The binder covers a patch of the putative sulfur carrier protein TsuB formed by two helical stretches and the loops leading into them, where hydrophobic side chains lie among polar and charged ones.

Target sequence: MVIKKLDVVTQVCPFPLIEAKAALAEMVSGDELVIEFDCTQATEAIPQWAAEEGHAITDYQQIGDAAWSITVQKA

Starting antibody Fv: VH: QITLKESGPTLVKPTQTLTLTCTFSGFSLSDPSVVVSWIRQPPGKALEWLASISGKDFKLYNPSLKSRLTVTKDTSKNQVVLTMTNMDPVDTATYYCARQLQAYFDYWGQGTLVTVSS VL: DIQMTQSPSSLSTSVGDRVTITCRASQDVRNYLAWYQQKPGKAPKLLIYDASNLLSGVASRFSGSGSGTDFTFTISSLQPEDVATYFCQQGWSESPTFGQGTKLEIK

Numbering is sequential along each chain; binder residues carry VH or VL, and the rest are the target's. At the start, VH covers the stretch from Gln11 to Glu19, including Phe15, while VL meets Gln41, Glu44, Ala45 and Gln48 and reaches across to Ile18 and Lys21. All structures and binding changes here are computed, not measured. Each trial is built on and compared with the best design so far, called the reference.

## Trial 1: VH 103

VH Ala103→Gln lengthens a CDR-H3 residue that grazes Cys13 and Gln41. Once it is introduced, the predicted interaction stays about the same. The glutamine rests against Cys13, but VL Arg30 loses its packing with Glu44 and VL Gly91 its backbone hydrogen bond to Gln41, perhaps cancelling the gain. The reference stands.

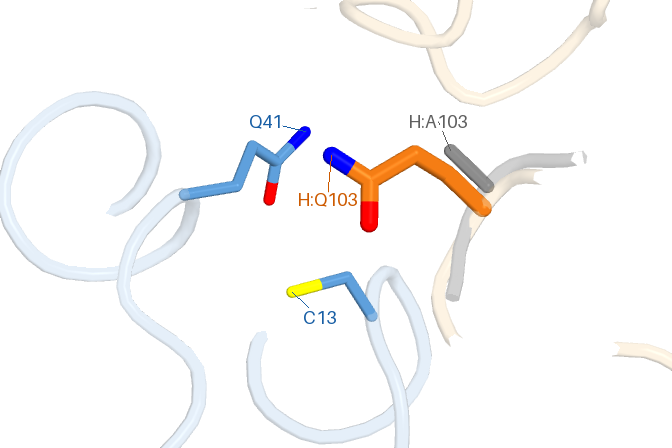
VH Ala103→Gln, with the old side chain in gray, the new in orange, and target Cys13 and Gln41 in blue. Throughout, dashed lines are the polar contacts of just the one model drawn; a bond that most other predictions lack is treated as absent in the text.

## Trial 2: VL 92

VL Trp92→Met replaces a CDR-L3 residue whose ring lies across Gln41, Glu44, Ala45 and Gln48 and whose backbone hydrogen-bonds to Gln41. The prediction is a far worse binder. No reliable pose emerges, but a flexible methionine probably cannot cover this helix as the broad indole does.

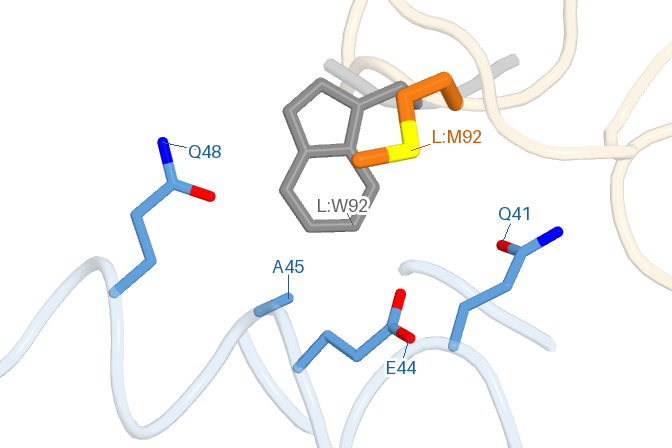
VL Trp92→Met beside target Gln41, Glu44, Ala45 and Gln48.

## Trial 3: VH 33 and VL 92

VH Ser33→Phe + VL Trp92→His changes a CDR-H1 serine that brushes Thr10, Gln11 and Val12, along with the tryptophan on the Gln41 helix. The model reports severely impaired binding and cannot settle on a pose. Losing the indole is a plausible cause, though the phenylalanine may contribute.

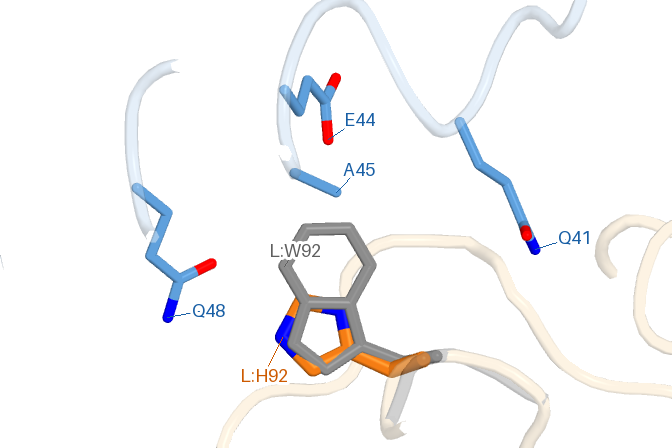
VL Trp92→His with target Gln41, Glu44, Ala45 and Gln48.

## Trial 4: VH 103 and VL 92

VH Ala103→Leu + VL Trp92→Val enlarges the alanine near Cys13 and Gln41 and shrinks the same helix-covering tryptophan. With both in place, the predicted interaction weakens sharply. The pose is uncertain and the effects inseparable, but every variant lacking this tryptophan has fared badly.

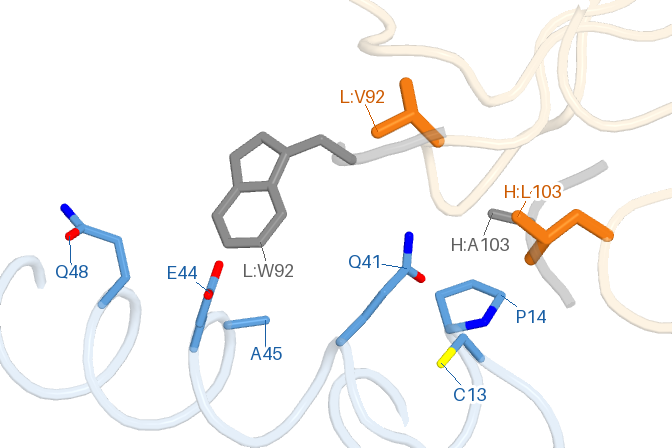
VH Ala103→Leu + VL Trp92→Val among target Cys13, Pro14, Gln41, Glu44, Ala45 and Gln48.

## Trial 5: VH 103

VH Ala103→Tyr puts a ring where alanine lightly touches Cys13 and Gln41. This is expected to be a worse binder, and it has no dependable pose. Since glutamine is tolerated, the difficulty may be the ring's rigid bulk.

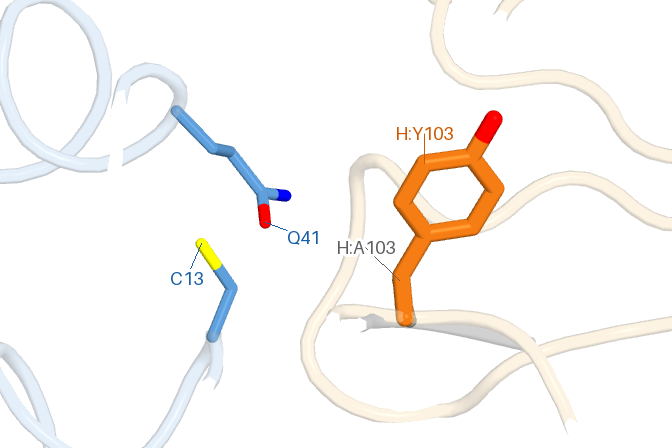
VH Ala103→Tyr near target Cys13 and Gln41.

## Trial 6: VH 52

VH Ser52→Tyr enlarges a CDR-H2 residue that just reaches Phe15. Modelled binding is greatly impaired. The complex cannot be placed with confidence; the tyrosine may occupy space that Phe15 needs.

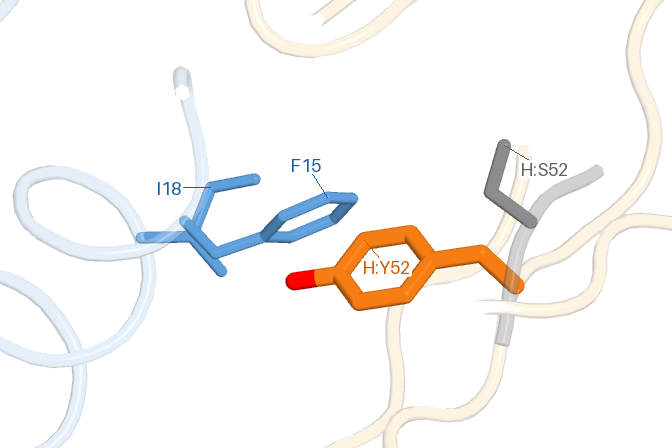
VH Ser52→Tyr beside target Phe15 and Ile18.

## Trial 7: VH 60

VH Leu60→Arg replaces the CDR-H2 leucine lying against Ile18. Once arginine is introduced, the computed interaction becomes much weaker. There is no trustworthy pose to inspect, but a charged group is probably a poor partner for this hydrophobic spot.

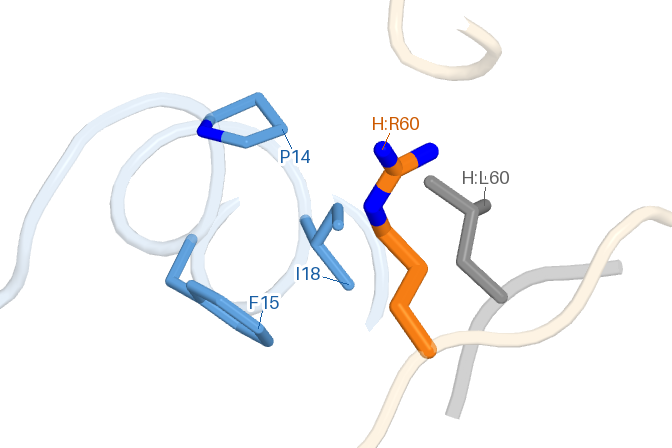
VH Leu60→Arg with target Pro14, Phe15 and Ile18.

## Trial 8: VH 102

VH Gln102→Tyr alters a CDR-H3 residue that skims Val12 and Cys13. The change is predicted to be about neutral, and the reference stays. Tyrosine touches the same residues just as lightly, so its ring apparently adds little, although VH Lys56 now leans on Gln11.

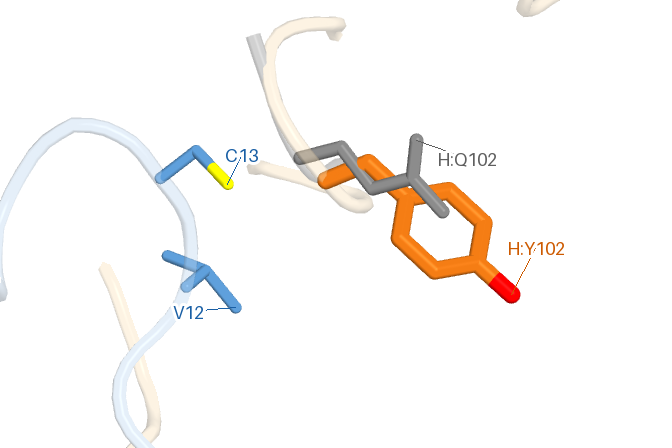
VH Gln102→Tyr near target Val12 and Cys13.

## Trial 9: VH 54

VH Ser54→Phe replaces a CDR-H2 serine packed against Phe15. The model gives far poorer binding, with no settled pose. As at VH 52, an added ring seems more likely to crowd Phe15 than to stack with it.

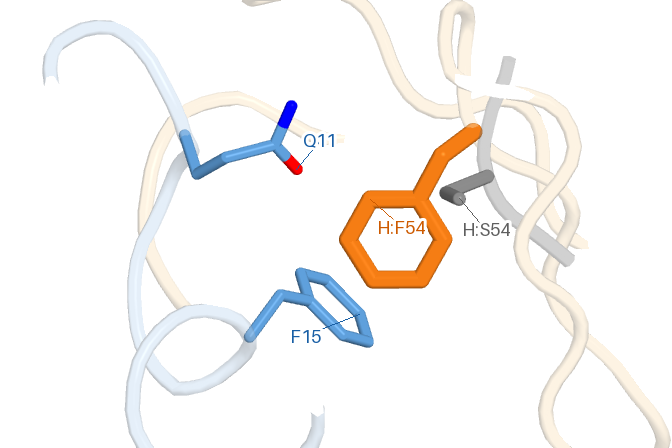
VH Ser54→Phe beside target Gln11 and Phe15.

## Trial 10: VH 33

VH Ser33→Thr adds a methyl group to the serine bordering Thr10, Gln11 and Val12. With it, the predicted interaction weakens. The pose is unreliable, leaving the cause unclear; a branched side chain may suit this loop poorly.

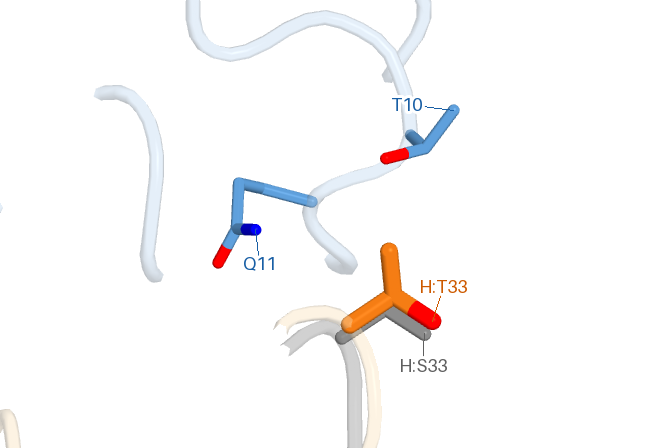
VH Ser33→Thr near target Thr10 and Gln11.

## Trial 11: VH 52 and VL 91

VH Ser52→Arg + VL Gly91→Leu changes the serine grazing Phe15 and the CDR-L3 glycine whose backbone bonds to Gln41. The pair is predicted to make a much worse binder, and yields no convincing pose. Either larger side chain could crowd the interface.

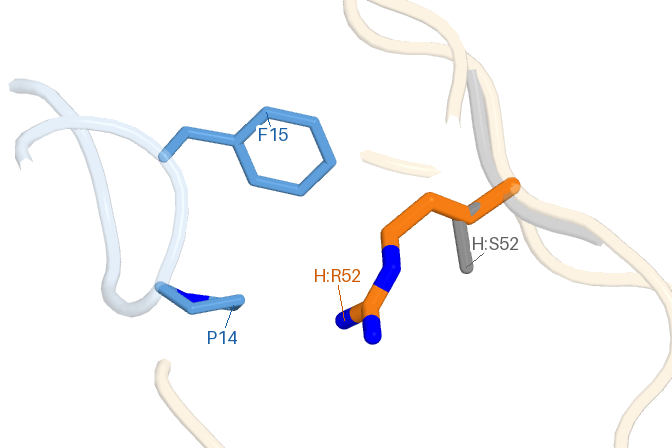
VH Ser52→Arg, laid onto the earlier design's pose, with target Pro14 and Phe15.

## Trial 12: VH 54

VH Ser54→Asn puts a small amide where serine meets Phe15. The model shows improved binding, and this becomes the reference. Asparagine keeps the Phe15 contact and adds a hydrogen bond to Gln11. It seems long enough to reach a polar partner without the crowding suspected for phenylalanine.

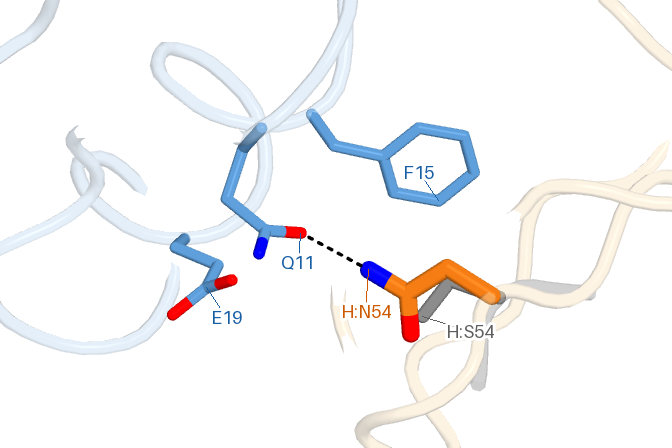
VH Ser54→Asn with target Gln11, Phe15 and Glu19.

## Trial 13: VH 103 and VH 106

VH Ala103→Gln + VH Asp106→Gly changes the alanine near Cys13 and Gln41 and a CDR-H3 aspartate with no lasting target contact. Once both are introduced, the predicted interaction strengthens, and both enter the reference.

The glutamine packs against Cys13 and the glycine makes no stable contact, while the hydrogen bonds from VH Gln100 to the Cys13 backbone and from the VL Gly91 backbone to Gln41 disappear. These contacts do not explain the gain. Glutamine alone was neutral, so the glycine may help by altering the loop's shape or charge, but it is not tested alone and the background now includes VH Asn54.

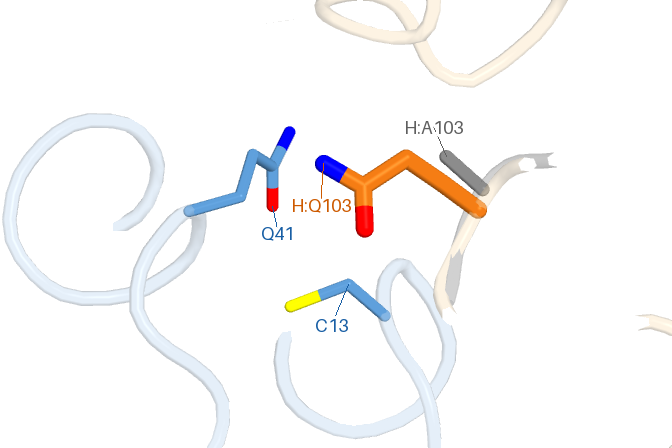
VH Ala103→Gln beside target Cys13 and Gln41.

## Trial 14: VH 35

VH Val35→Leu extends a CDR-H1 side chain that sits against Val12 and Phe15 in the reference. A far worse binder is predicted. Leucine keeps both contacts, but VH Ser52 and VH Asn54 lose their packing with Phe15, as does VH Lys56 with Glu19. New contacts of VH Leu60 with Phe15 and VL Tyr32 with Glu44 do not compensate. The extra bulk probably shifts Phe15 within its seat.

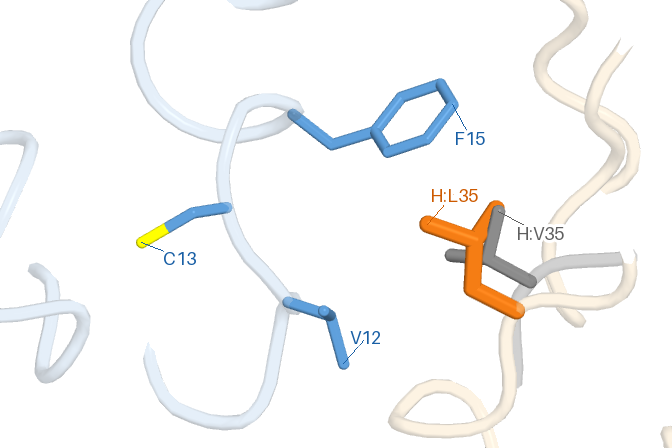
VH Val35→Leu with target Val12, Cys13 and Phe15.

## Trial 15: VH 33

VH Ser33→Thr returns, now with the serine resting on Thr10. Computed binding is impaired, so serine stays. Threonine keeps that contact, and the contacts offer no explanation, but the result agrees across two backgrounds.

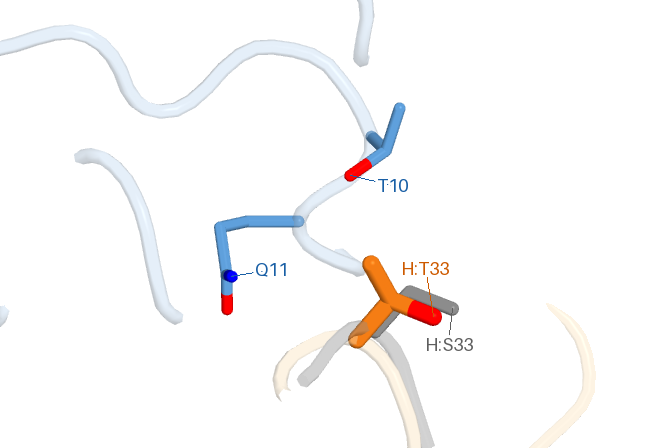
VH Ser33→Thr beside target Thr10 and Gln11.

## Trial 16: VH 55

VH Gly55→Ser adds a side chain at a CDR-H2 position without persistent target contact. With serine in place, the predicted interaction strengthens, giving a new reference. The serine also makes no lasting contact, and VH Ser33 loses its packing with Thr10. The benefit may be indirect, perhaps a steadier loop around VH Asn54 and VH Lys56.

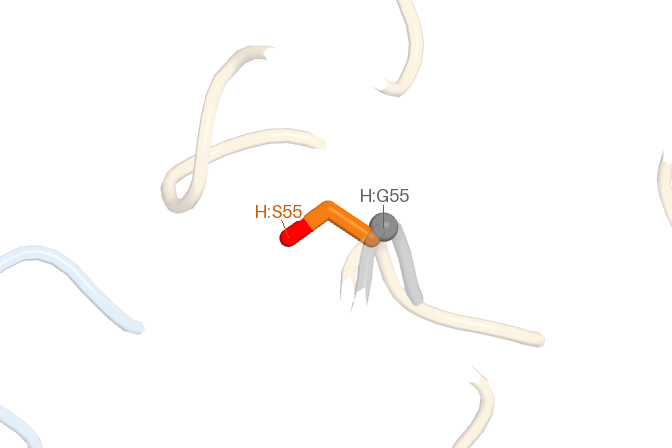
VH Gly55→Ser, with no target residue close enough to be drawn.

## Trial 17: VH 32

VH Pro32→Leu replaces a CDR-H1 proline that now only grazes Thr10 and Gln11. The prediction is a roughly neutral change, and proline is retained. The leucine's backbone hydrogen-bonds to Gln11, and VL Tyr32 gains packing with Glu44. The new side chain itself appears to contribute little.

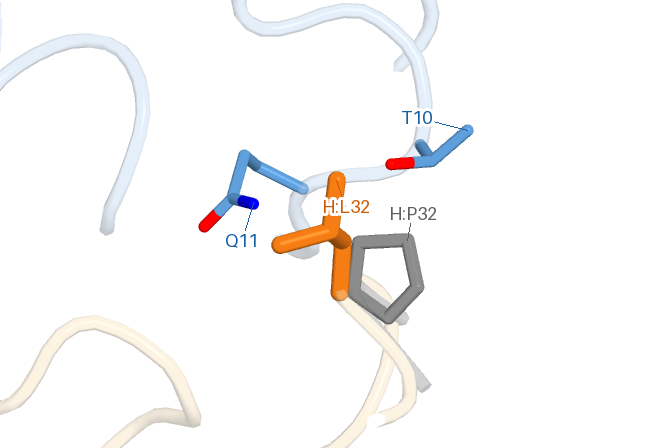
VH Pro32→Leu near target Thr10 and Gln11.

## Trial 18: VH 35

VH Val35→Ala shortens the side chain lying against Val12 and Phe15. The model reports improved binding, and the mutation is kept. Alanine gives up Val12 but still meets Phe15, while VH Gln102 takes up Val12, VH Ser33 regains Thr10, and VH Gln100 again bonds to the Cys13 backbone. Together with the leucine result, this suggests that less bulk lets the surrounding loops settle onto the target.

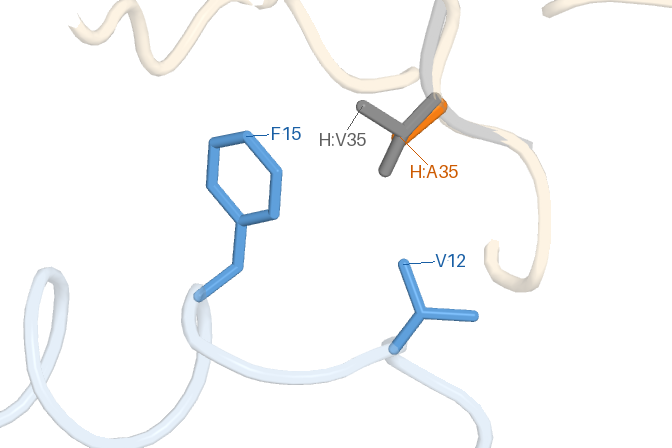
VH Val35→Ala with target Val12 and Phe15.

## The resulting design

The best design carries VH Val35→Ala + VH Ser54→Asn + VH Gly55→Ser + VH Ala103→Gln + VH Asp106→Gly, with VL unchanged. It is predicted to bind far better than the start, and its interface is modelled with confidence.

Final sequence: VH: QITLKESGPTLVKPTQTLTLTCTFSGFSLSDPSVAVSWIRQPPGKALEWLASINSKDFKLYNPSLKSRLTVTKDTSKNQVVLTMTNMDPVDTATYYCARQLQQYFGYWGQGTLVTVSS VL: DIQMTQSPSSLSTSVGDRVTITCRASQDVRNYLAWYQQKPGKAPKLLIYDASNLLSGVASRFSGSGSGTDFTFTISSLQPEDVATYFCQQGWSESPTFGQGTKLEIK

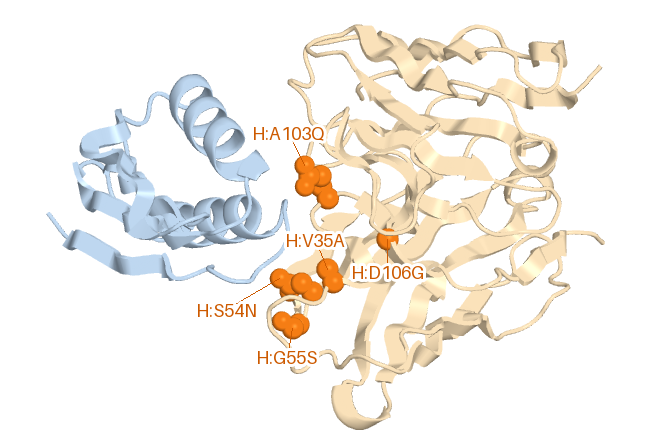
The whole final complex, with the target pale blue, the binder pale orange, and side chains that differ from the start as orange spheres.

## What this target wants

The predictions favor room for Phe15, lined by small side chains: alanine at VH 35, serine at VH 52 and asparagine at VH 54, which also bonds to Gln11. VH Phe58 and VH Leu60 supply the hydrophobic rim. Around Cys13, the favored design uses glutamines at VH 100, 102 and 103, although VH 102 also tolerates tyrosine on the starting background. Away from direct contact, it has serine at VH 55 and glycine at VH 106, the latter supported only as part of a pair.

On the Gln41 helix, the predictions favor a broad tryptophan at VL 92, accompanied by VL Tyr32. Salt bridges join VH Lys56 to Glu19, VL Arg30 to Glu44 and VL Glu94 to Lys21, though no trial tests them.

They disfavor replacing that tryptophan, adding large side chains at VH 35, 52 or 54, and placing arginine at VH 60, threonine at VH 33 or tyrosine at VH 103.